# Side-chain replacements in an antibody against a bacterial nucleotidyltransferase

The surface that this antibody covered on its target, a bacterial nucleotidyltransferase, was a patchwork of helices, strands and loops. The heavy chain lay mainly against a helix rich in aromatic and aliphatic side chains. The light chain spanned a cluster of aspartates and a neighboring leucine-rich patch.

Target sequence: MTDTIRNKKQIIELLKQNDQKIKSFGVSKIGLFGSFVKNIQNKNSDIDLIVEFEEGEKSYSKFINLAFFLEELLGRKVDLLTDKSLSPHLGHYILNETEYVPL

Starting antibody Fv: VH: EVQLVQSGRGLVRPGGSLRLSCAASGFTFSEYFMSWVRQGPGMGLEWVSTIYPDGSRTYYVDSVKGRFTISRDNSKDTLFLHMTSLRAEDTAVYYCAKMDYIDFGLHPLASWGQGTLVTVSS VL: DIVMTQSPSTLSASVGDRVTITCRASQSIIFLLAWYQQKPGKAPKLLMYKASTLHTGVPSRFSGSGSGTEFTLTISSLQTDDFATYYCQKIHFTYATFGPGTKVEIK

Computed backbone of the complex, before any changes:
Amino acid sequence: MTDTIRNKKQIIELLKQNDQKIKSFGVSKIGLFGSFVKNIQNKNSDIDLIVEFEEGEKSYSKFINLAFFLEELLGRKVDLLTDKSLSPHLGHYILNETEYVPL
Amino acid sequence: EVQLVQSGRGLVRPGGSLRLSCAASGFTFSEYFMSWVRQGPGMGLEWVSTIYPDGSRTYYVDSVKGRFTISRDNSKDTLFLHMTSLRAEDTAVYYCAKMDYIDFGLHPLASWGQGTLVTVSS
Amino acid sequence: DIVMTQSPSTLSASVGDRVTITCRASQSIIFLLAWYQQKPGKAPKLLMYKASTLHTGVPSRFSGSGSGTEFTLTISSLQTDDFATYYCQKIHFTYATFGPGTKVEIK
Repeated sequence: MTDTIRNKKQIIELLKQNDQKIKSFGVSKIGLFGSFVKNIQNKNSDIDLIVEFEEGEKSYSKFINLAFFLEELLGRKVDLLTDKSLSPHLGHYILNETEYVPL
Repeated sequence: EVQLVQSGRGLVRPGGSLRLSCAASGFTFSEYFMSWVRQGPGMGLEWVSTIYPDGSRTYYVDSVKGRFTISRDNSKDTLFLHMTSLRAEDTAVYYCAKMDYIDFGLHPLASWGQGTLVTVSS
Repeated sequence: DIVMTQSPSTLSASVGDRVTITCRASQSIIFLLAWYQQKPGKAPKLLMYKASTLHTGVPSRFSGSGSGTEFTLTISSLQTDDFATYYCQKIHFTYATFGPGTKVEIK
């Protein structure tokens, strides 16, 4: 992946194209939020992603290897969260703005 | 009790090399990411490098890429920073630090060594 | 790369004062912020993470707030043990980006 990511559409397309690899980490859902969803990103923006894991598939090793894969795939630094890492108050706002990619 | 005990100070000339060590105890060393953070005289904190629990992946701030190497020996619970092509601006106190896994994606630097002063001067 | 800034750079205060320190990120970091306390000649100590969650053993006079690009650390009633330099840090699973620090001095 050598092209510079500039917008939400490019991120969603790459995630869809790699859905089987993403699932191989035990992921059931992946969503985009933050600046790219709001269309306020710039050339230095991190990509904000949230994932949910299949029941019983969660591990730090899978999470970290997924994060590394996503940074390589997208060519940008990635802030990777899980649904479990959200606070109840902030989580509501993040989840409401999240655009999920079908896997 | 988590303890991170670092090697003693180093004095080296510009262009020289030095290896720092950080001995860990009180936790399962091989399960945790480890980092180096430095602080120049009168300066703030600057992240330098991070290493994966199994040692398979390493990350560096741009200013030290190609010159510094982070490594670990999980059989001896020891973290290392091998520094080459040292410059005056590398003069700093170097801290080793353990990343905690509080939540996925939230890896604060929860435990720190006592620091090692590295002086690079002619 | 994300730039972290802090204000003020230095703050003079007396025991019992309410102290507020501000940290700004050049772009949204959501809630991925930690605060550290460092006393002269000592390693930093983690105070809080997730912008407002106190680390174990940190006194309740410390509190944090904010999200997105602006964050505050508040000490409700300053104690002698609190004269130190405070750093904010953008959290990531591998790297860290620190603010320049805010020194809290005795008045």

All structures and binding changes described here were computed, not observed in experiments. Antibody residues carry H: or L: for the heavy or light chain and are numbered sequentially along each, while target residues have no prefix. Each mutant was made from, and compared with, the best design up to that point, called the template.

## H:Y59G

The H:Y59G mutant was predicted to bind about as well as the template. In CDR-H2, H:Tyr59 had rested against Phe68 on the target helix, whereas glycine made no lasting contact. A salt bridge from L:Asp1 to Lys77 also disappeared, and H:His107 met Tyr60. The tyrosine ring seemed dispensable, but the template was kept.

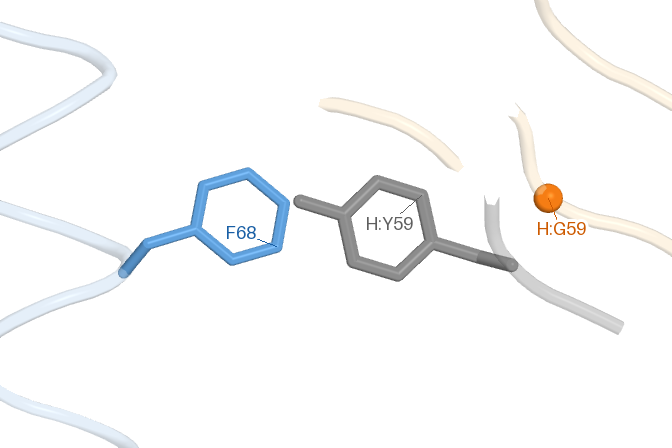
H:Y59G beside Phe68, with the old side chain in gray, the new one in orange and target residues in blue. These views use one predicted model apiece and draw its polar contacts as dashes; the description keeps to bonds found in a majority of the models.

## H:F33Y

Modelled binding by the H:F33Y mutant trailed that of the template. H:Phe33 in CDR-H1 had leaned on Ile64, and tyrosine reached both Ile64 and Tyr60. The added hydroxyl gained no hydrogen bond to the target, so it may have been awkward to accommodate in these greasy surroundings.

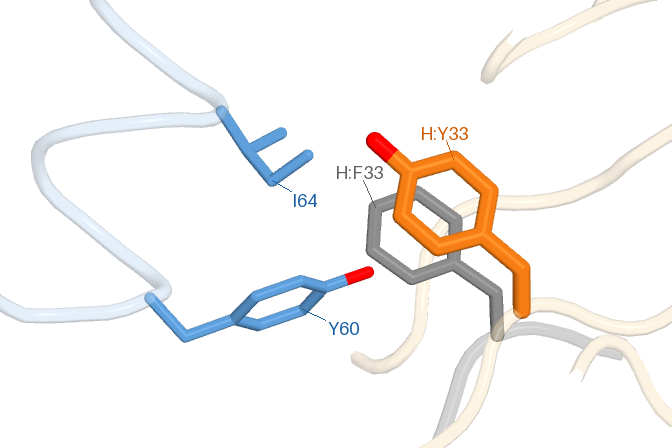
H:F33Y with the target's Tyr60 and Ile64.

## L:Y95K

L:Y95K was expected to lower affinity for the target. L:Tyr95 in CDR-L3 had hydrogen-bonded to Asp46 while lying against Lys77. Lysine lost that bond and only grazed Lys77. A positive charge might look attractive near an aspartate, but no salt bridge formed, and the like charge of Lys77 may have repelled it.

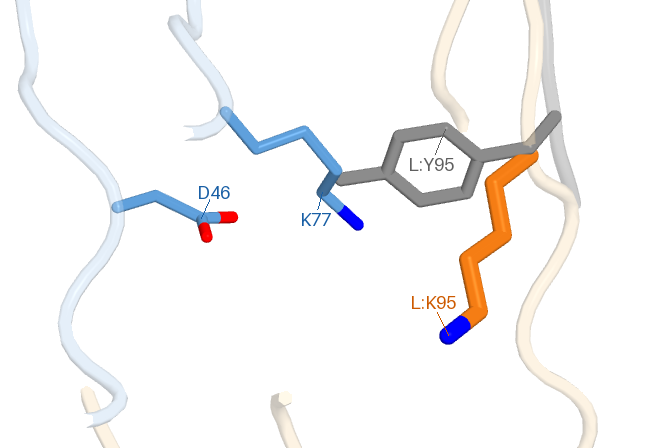
L:Y95K with the target's Asp46 and Lys77.

## L:L32G

There was reason to expect that L:L32G made binding much weaker. L:Leu32 in CDR-L1 had sat against Asp79 on a target strand. With glycine, the antibody could not be placed reliably on the target, so the new contacts were unknown. Removing the side chain may have left a cavity or loosened the loop.

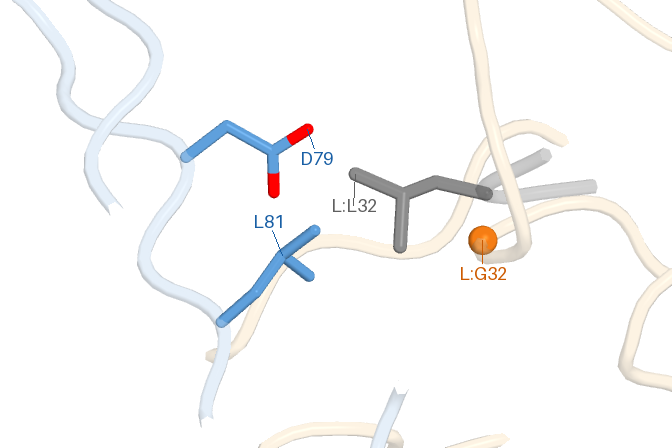
L:L32G with the target's Asp79 and Leu81.

## H:F33G

The likely effect of H:F33G, as modelled, was that binding got neither stronger nor weaker. Glycine gave up the contact with Ile64, and the salt bridge from L:Lys90 to Asp46 was lost too. Meanwhile H:Tyr52 reached Phe68 and H:Pro53 reached Tyr60, perhaps compensating. This position tolerated losing its ring better than gaining a hydroxyl. The starting design remained the template.

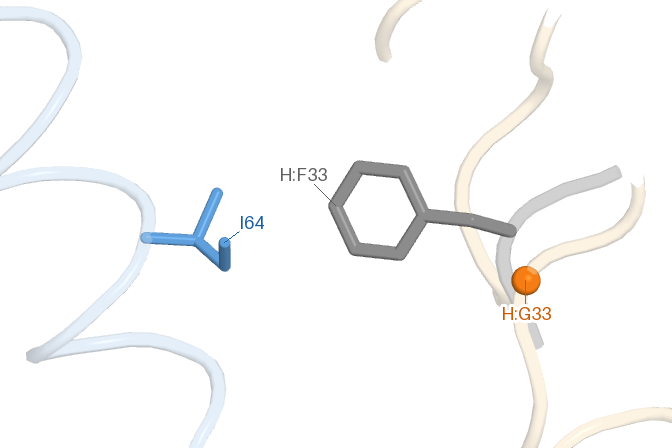
H:F33G with the target's Ile64.

## H:L106I

The H:L106I mutant was a stronger predicted binder than the template. H:Leu106 in CDR-H3 had only brushed Ser85, but isoleucine settled against it, and the backbone of H:Phe104 gained a hydrogen bond to the same serine. Isoleucine branches closer to the backbone than leucine does, which may have fitted and steadied the loop. Although L:Ile30 lost touch with Ile94, this mutant became the template.

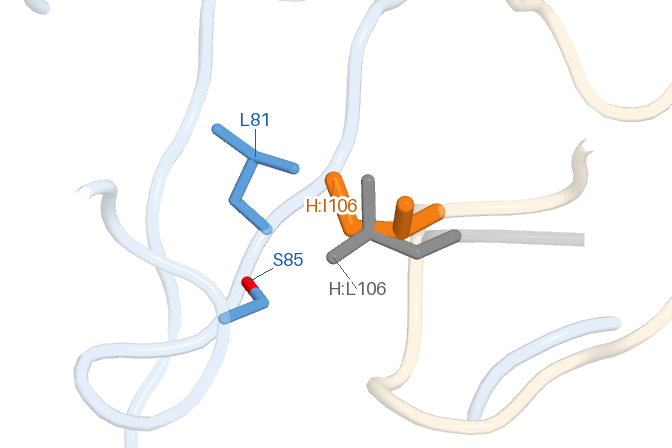
H:L106I with the target's Leu81 and Ser85.

## L:I91M

Computed binding by the L:I91M mutant surpassed that of the template. Both isoleucine and methionine at this CDR-L3 position made only glancing contact with Asp79, and H:His107 lost its contact with Tyr60, so the interface did not explain the gain. Flexible methionine may have fitted better within the antibody itself. The replacement was carried forward alongside H:L106I.

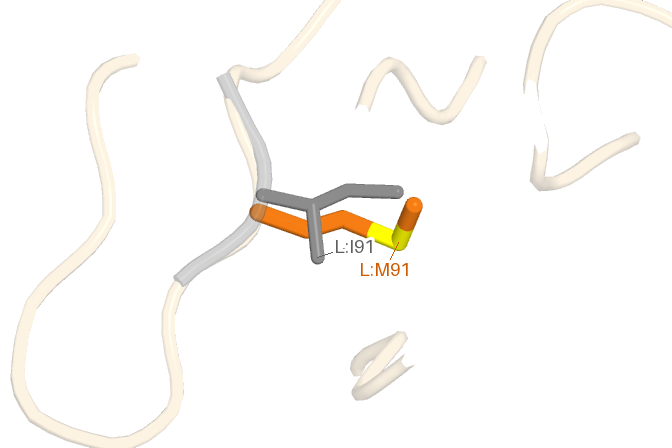
L:I91M, with no target residue near enough to be drawn.

## H:I106D

H:I106D was expected to reduce affinity. Aspartate scarcely reached Ser85, where isoleucine had fitted closely, and the backbone hydrogen bond from H:Phe104 to that serine vanished. New contacts from H:Asp103 to Thr82 and Lys84 were evidently not enough. Together with the leucine result, this suggested a preference for both nonpolar character and a particular shape.

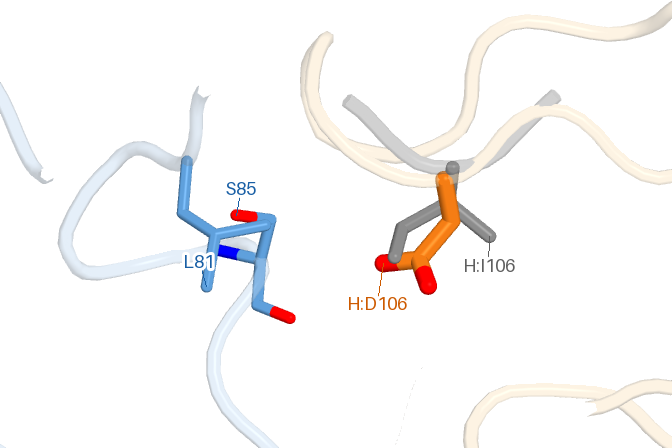
H:I106D with the target's Leu81 and Ser85.

## H:R57L

The calculations gave reason to expect much weaker binding with H:R57L. H:Arg57 in CDR-H2 had lain against Phe68, and leucine did too, so the contacts alone did not account for the drop. Arginine's flat, positive tip can interact favorably with an aromatic ring, which is one possible advantage that leucine could not reproduce.

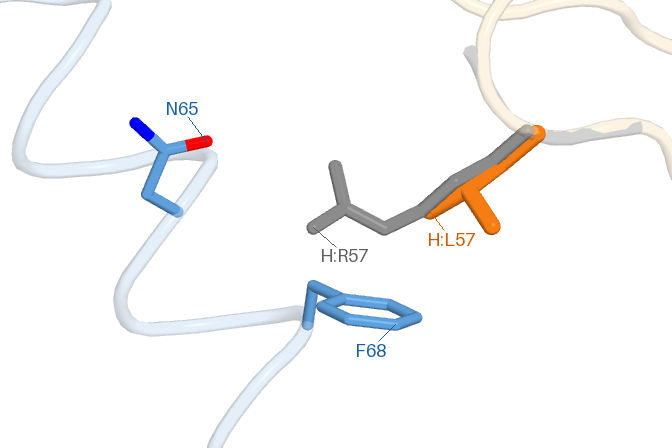
H:R57L with the target's Asn65 and Phe68.

## L:F31H

The predicted effect of L:F31H was that binding got far weaker. L:Phe31 in CDR-L1 had nestled among Leu81, Leu86, Ser87, Leu90 and Ile94. Histidine retained only Leu86 and Leu90 from that group, while adding a hydrogen bond to the Ser85 backbone. That bond was apparently a poor exchange for covering a hydrophobic patch with a large nonpolar ring.

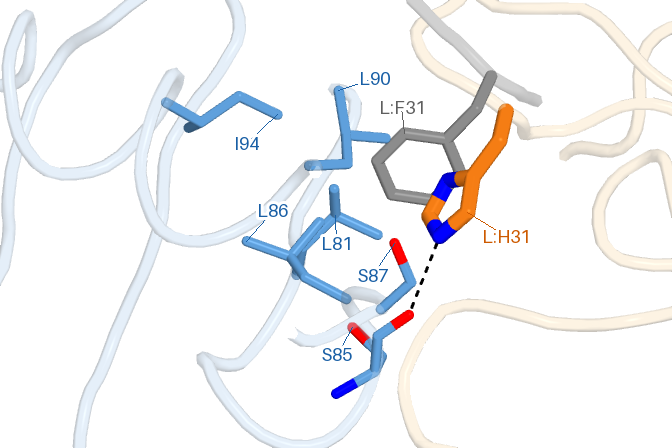
L:F31H with the target's Leu81, Ser85, Leu86, Ser87, Leu90 and Ile94.

## H:D103I

The H:D103I mutant was modelled as a much weaker binder than the template. Isoleucine touched Ser85 just as H:Asp103 had, but other contacts fell away: H:Ile106 with Ser85, H:Phe33 with Tyr60 and L:Phe31 with Ser87. The aspartate may have helped shape CDR-H3, or its charge may have complemented nearby Lys84.

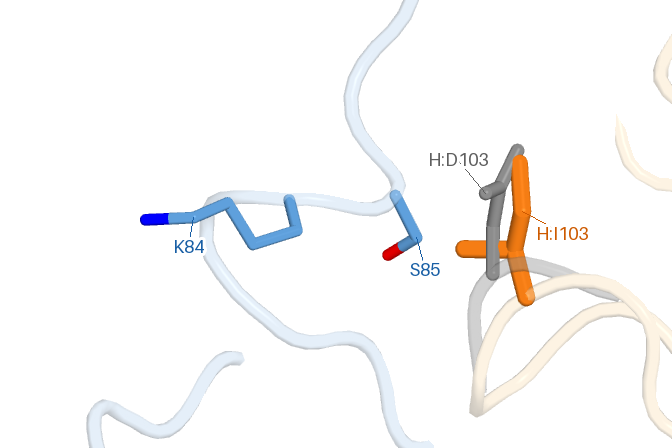
H:D103I with the target's Lys84 and Ser85.

## H:S30D

Predicted binding by the H:S30D mutant resembled that of the template. Neither serine nor aspartate at this CDR-H1 position held any lasting contact with the target, so the new charge presumably had little to act on. Elsewhere, H:Asp103 met Lys84 and L:Asp1 lost a backbone hydrogen bond to Asn44. The replacement was not retained.

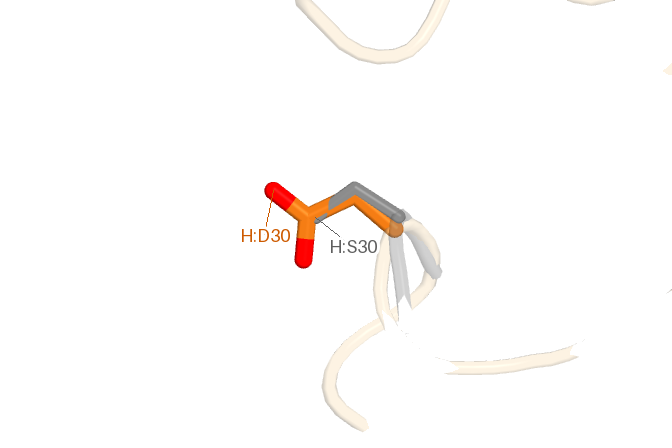
H:S30D, with no target residue close enough to appear.

## H:Y101H

H:Y101H was expected to raise affinity for the target. Histidine kept the contact that H:Tyr101 had made with Tyr60, and the changes came further along CDR-H3. H:Asp103 shifted its packing from Ser85 to Lys84 and formed a backbone hydrogen bond to Thr82, while H:Gly105 took over from H:Phe104 in bonding to Ser85. The smaller ring may have let the loop seat itself better. This replacement joined H:L106I and L:I91M in the template.

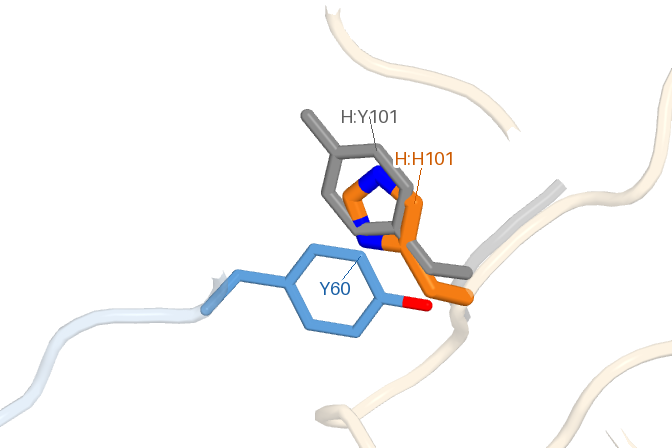
H:Y101H with the target's Tyr60.

## H:F104I

There was reason to expect weaker binding from H:F104I. H:Phe104 in CDR-H3 had fitted among Phe53, Lys58, Ser59, Tyr60 and Phe63. Isoleucine lost Phe53 and Ser59, though its backbone bonded to Ser85, and hydrogen bonds from CDR-H2 to Ile64 and Asn65 disappeared. Being hydrophobic was apparently insufficient in a site lined with aromatic rings.

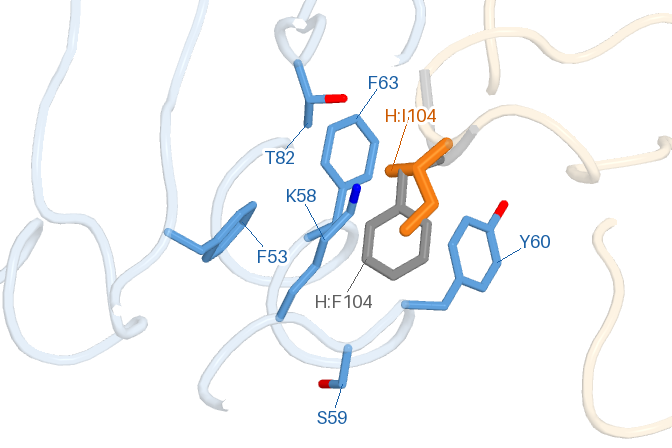
H:F104I with the target's Phe53, Lys58, Ser59, Tyr60, Phe63 and Thr82.

## H:F104Q

The computed effect of H:F104Q was that binding got weaker. Glutamine hydrogen-bonded to the Ser59 backbone and lay against Phe63 and Thr82, but abandoned Phe53, Lys58 and Tyr60. The same CDR-H2 hydrogen bonds were lost. A slender polar side chain probably could not stand in for the broad face of a ring.

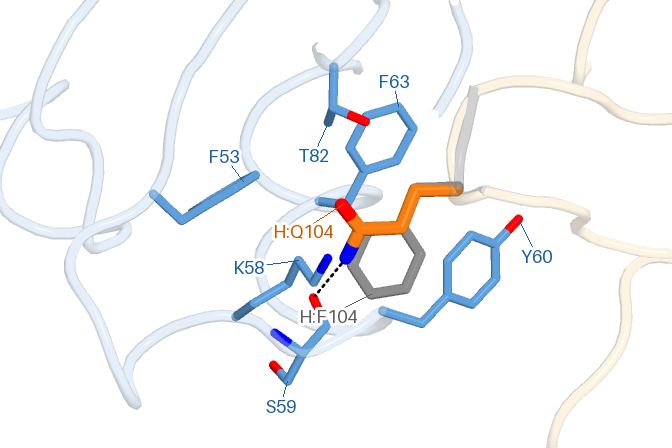
H:F104Q with the target's Phe53, Lys58, Ser59, Tyr60, Phe63 and Thr82.

## H:F104Y

The H:F104Y mutant was about equal to the template in predicted binding. Tyrosine preserved the packing against Lys58, Ser59, Tyr60 and Phe63, and traded the Phe53 contact for a hydrogen bond to the Tyr60 backbone. An aromatic ring thus seemed to be what the site required. With no clear gain, phenylalanine stayed.

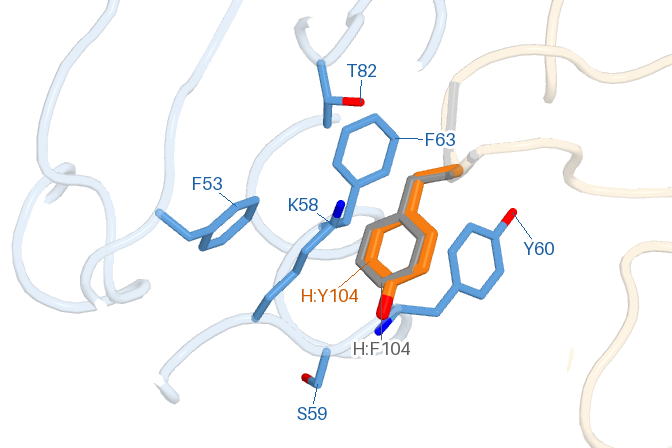
H:F104Y with the target's Phe53, Lys58, Ser59, Tyr60, Phe63 and Thr82.

## L:F31V

Modelled binding by the L:F31V mutant fell short of the template's. Of the whole patch that phenylalanine had covered, from Leu81 to Ile94, valine touched only Leu90. The hydrogen bond from H:Gly105 to Ser85 also went. Valine was nonpolar but presumably too short, so this and the histidine result suggested that both size and hydrophobicity mattered.

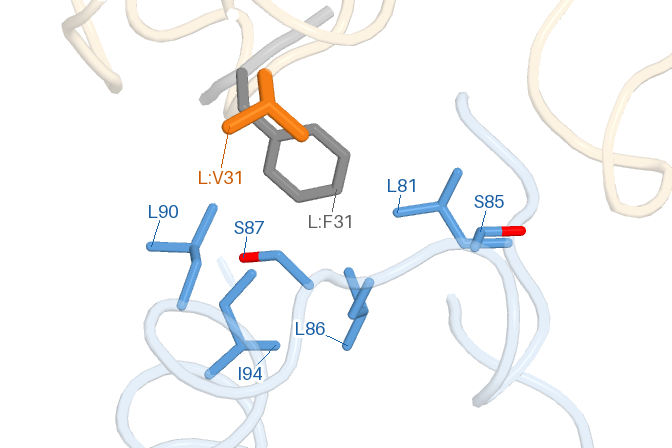
L:F31V with the target's Leu81, Ser85, Leu86, Ser87, Leu90 and Ile94.

## H:P53I

H:P53I was expected to leave affinity largely intact. H:Pro53 in CDR-H2 had touched Ile64, whereas isoleucine made no stable contact, and the loop lost its hydrogen bonds to Ile64 and Asn65. New packing of H:Phe33 and H:Tyr52 against Phe68, and of L:Phe93 against Ile64, may have offset this. The template was unchanged.

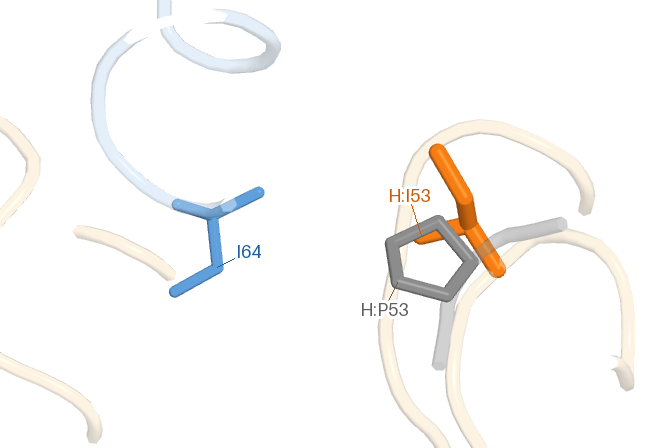
H:P53I with the target's Ile64.

## The resulting antibody

The best design combined H:L106I, L:I91M and H:Y101H. It was predicted to bind far better than the starting antibody, and its interface was modelled with confidence.

Final antibody Fv: VH: EVQLVQSGRGLVRPGGSLRLSCAASGFTFSEYFMSWVRQGPGMGLEWVSTIYPDGSRTYYVDSVKGRFTISRDNSKDTLFLHMTSLRAEDTAVYYCAKMDHIDFGIHPLASWGQGTLVTVSS VL: DIVMTQSPSTLSASVGDRVTITCRASQSIIFLLAWYQQKPGKAPKLLMYKASTLHTGVPSRFSGSGSGTEFTLTISSLQTDDFATYYCQKMHFTYATFGPGTKVEIK

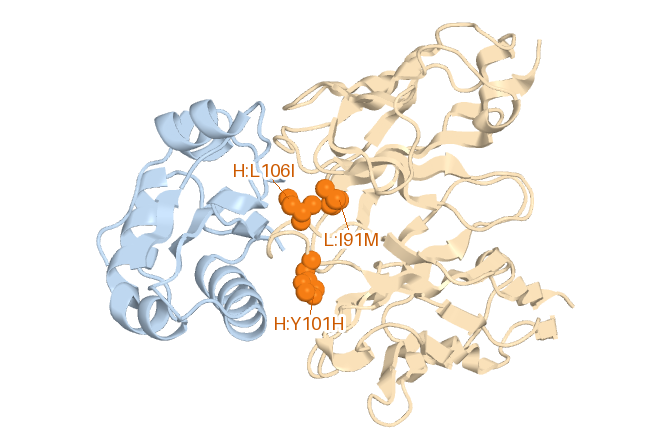
The whole final complex, with the target in pale blue, the antibody in pale orange and side chains that differ from the start as orange spheres.

## What this target wants from a binder

The predictions favored aromatic side chains at two sites: phenylalanine or tyrosine at H:104, among the target's Tyr60 and Phe63, and phenylalanine at L:31, on the patch formed by Leu81, Leu86, Leu90 and Ile94. They also favored keeping H:Arg57 against Phe68, H:Asp103 near Lys84, L:Leu32 against Asp79, and L:Tyr95 between Asp46 and Lys77. Salt bridges from L:Lys90 to Asp46 and Asp79 featured in the final model, though that lysine was never replaced.

The predicted gains came from modest changes around these anchors: isoleucine at H:106 against Ser85, histidine at H:101 against Tyr60, and methionine at L:91 for reasons that remained unclear. H:Ser30, H:Pro53 and H:Tyr59 each tolerated the replacement tried, and H:Phe33 accepted glycine but not tyrosine.

The modelling argued against shrinking the aromatic anchors, removing the side chain at L:32, putting aspartate at H:106 or lysine at L:95, and exchanging the charged residues at H:57 and H:103 for aliphatic ones. Where a replacement gained a hydrogen bond but gave up broad ring packing, predicted binding fell.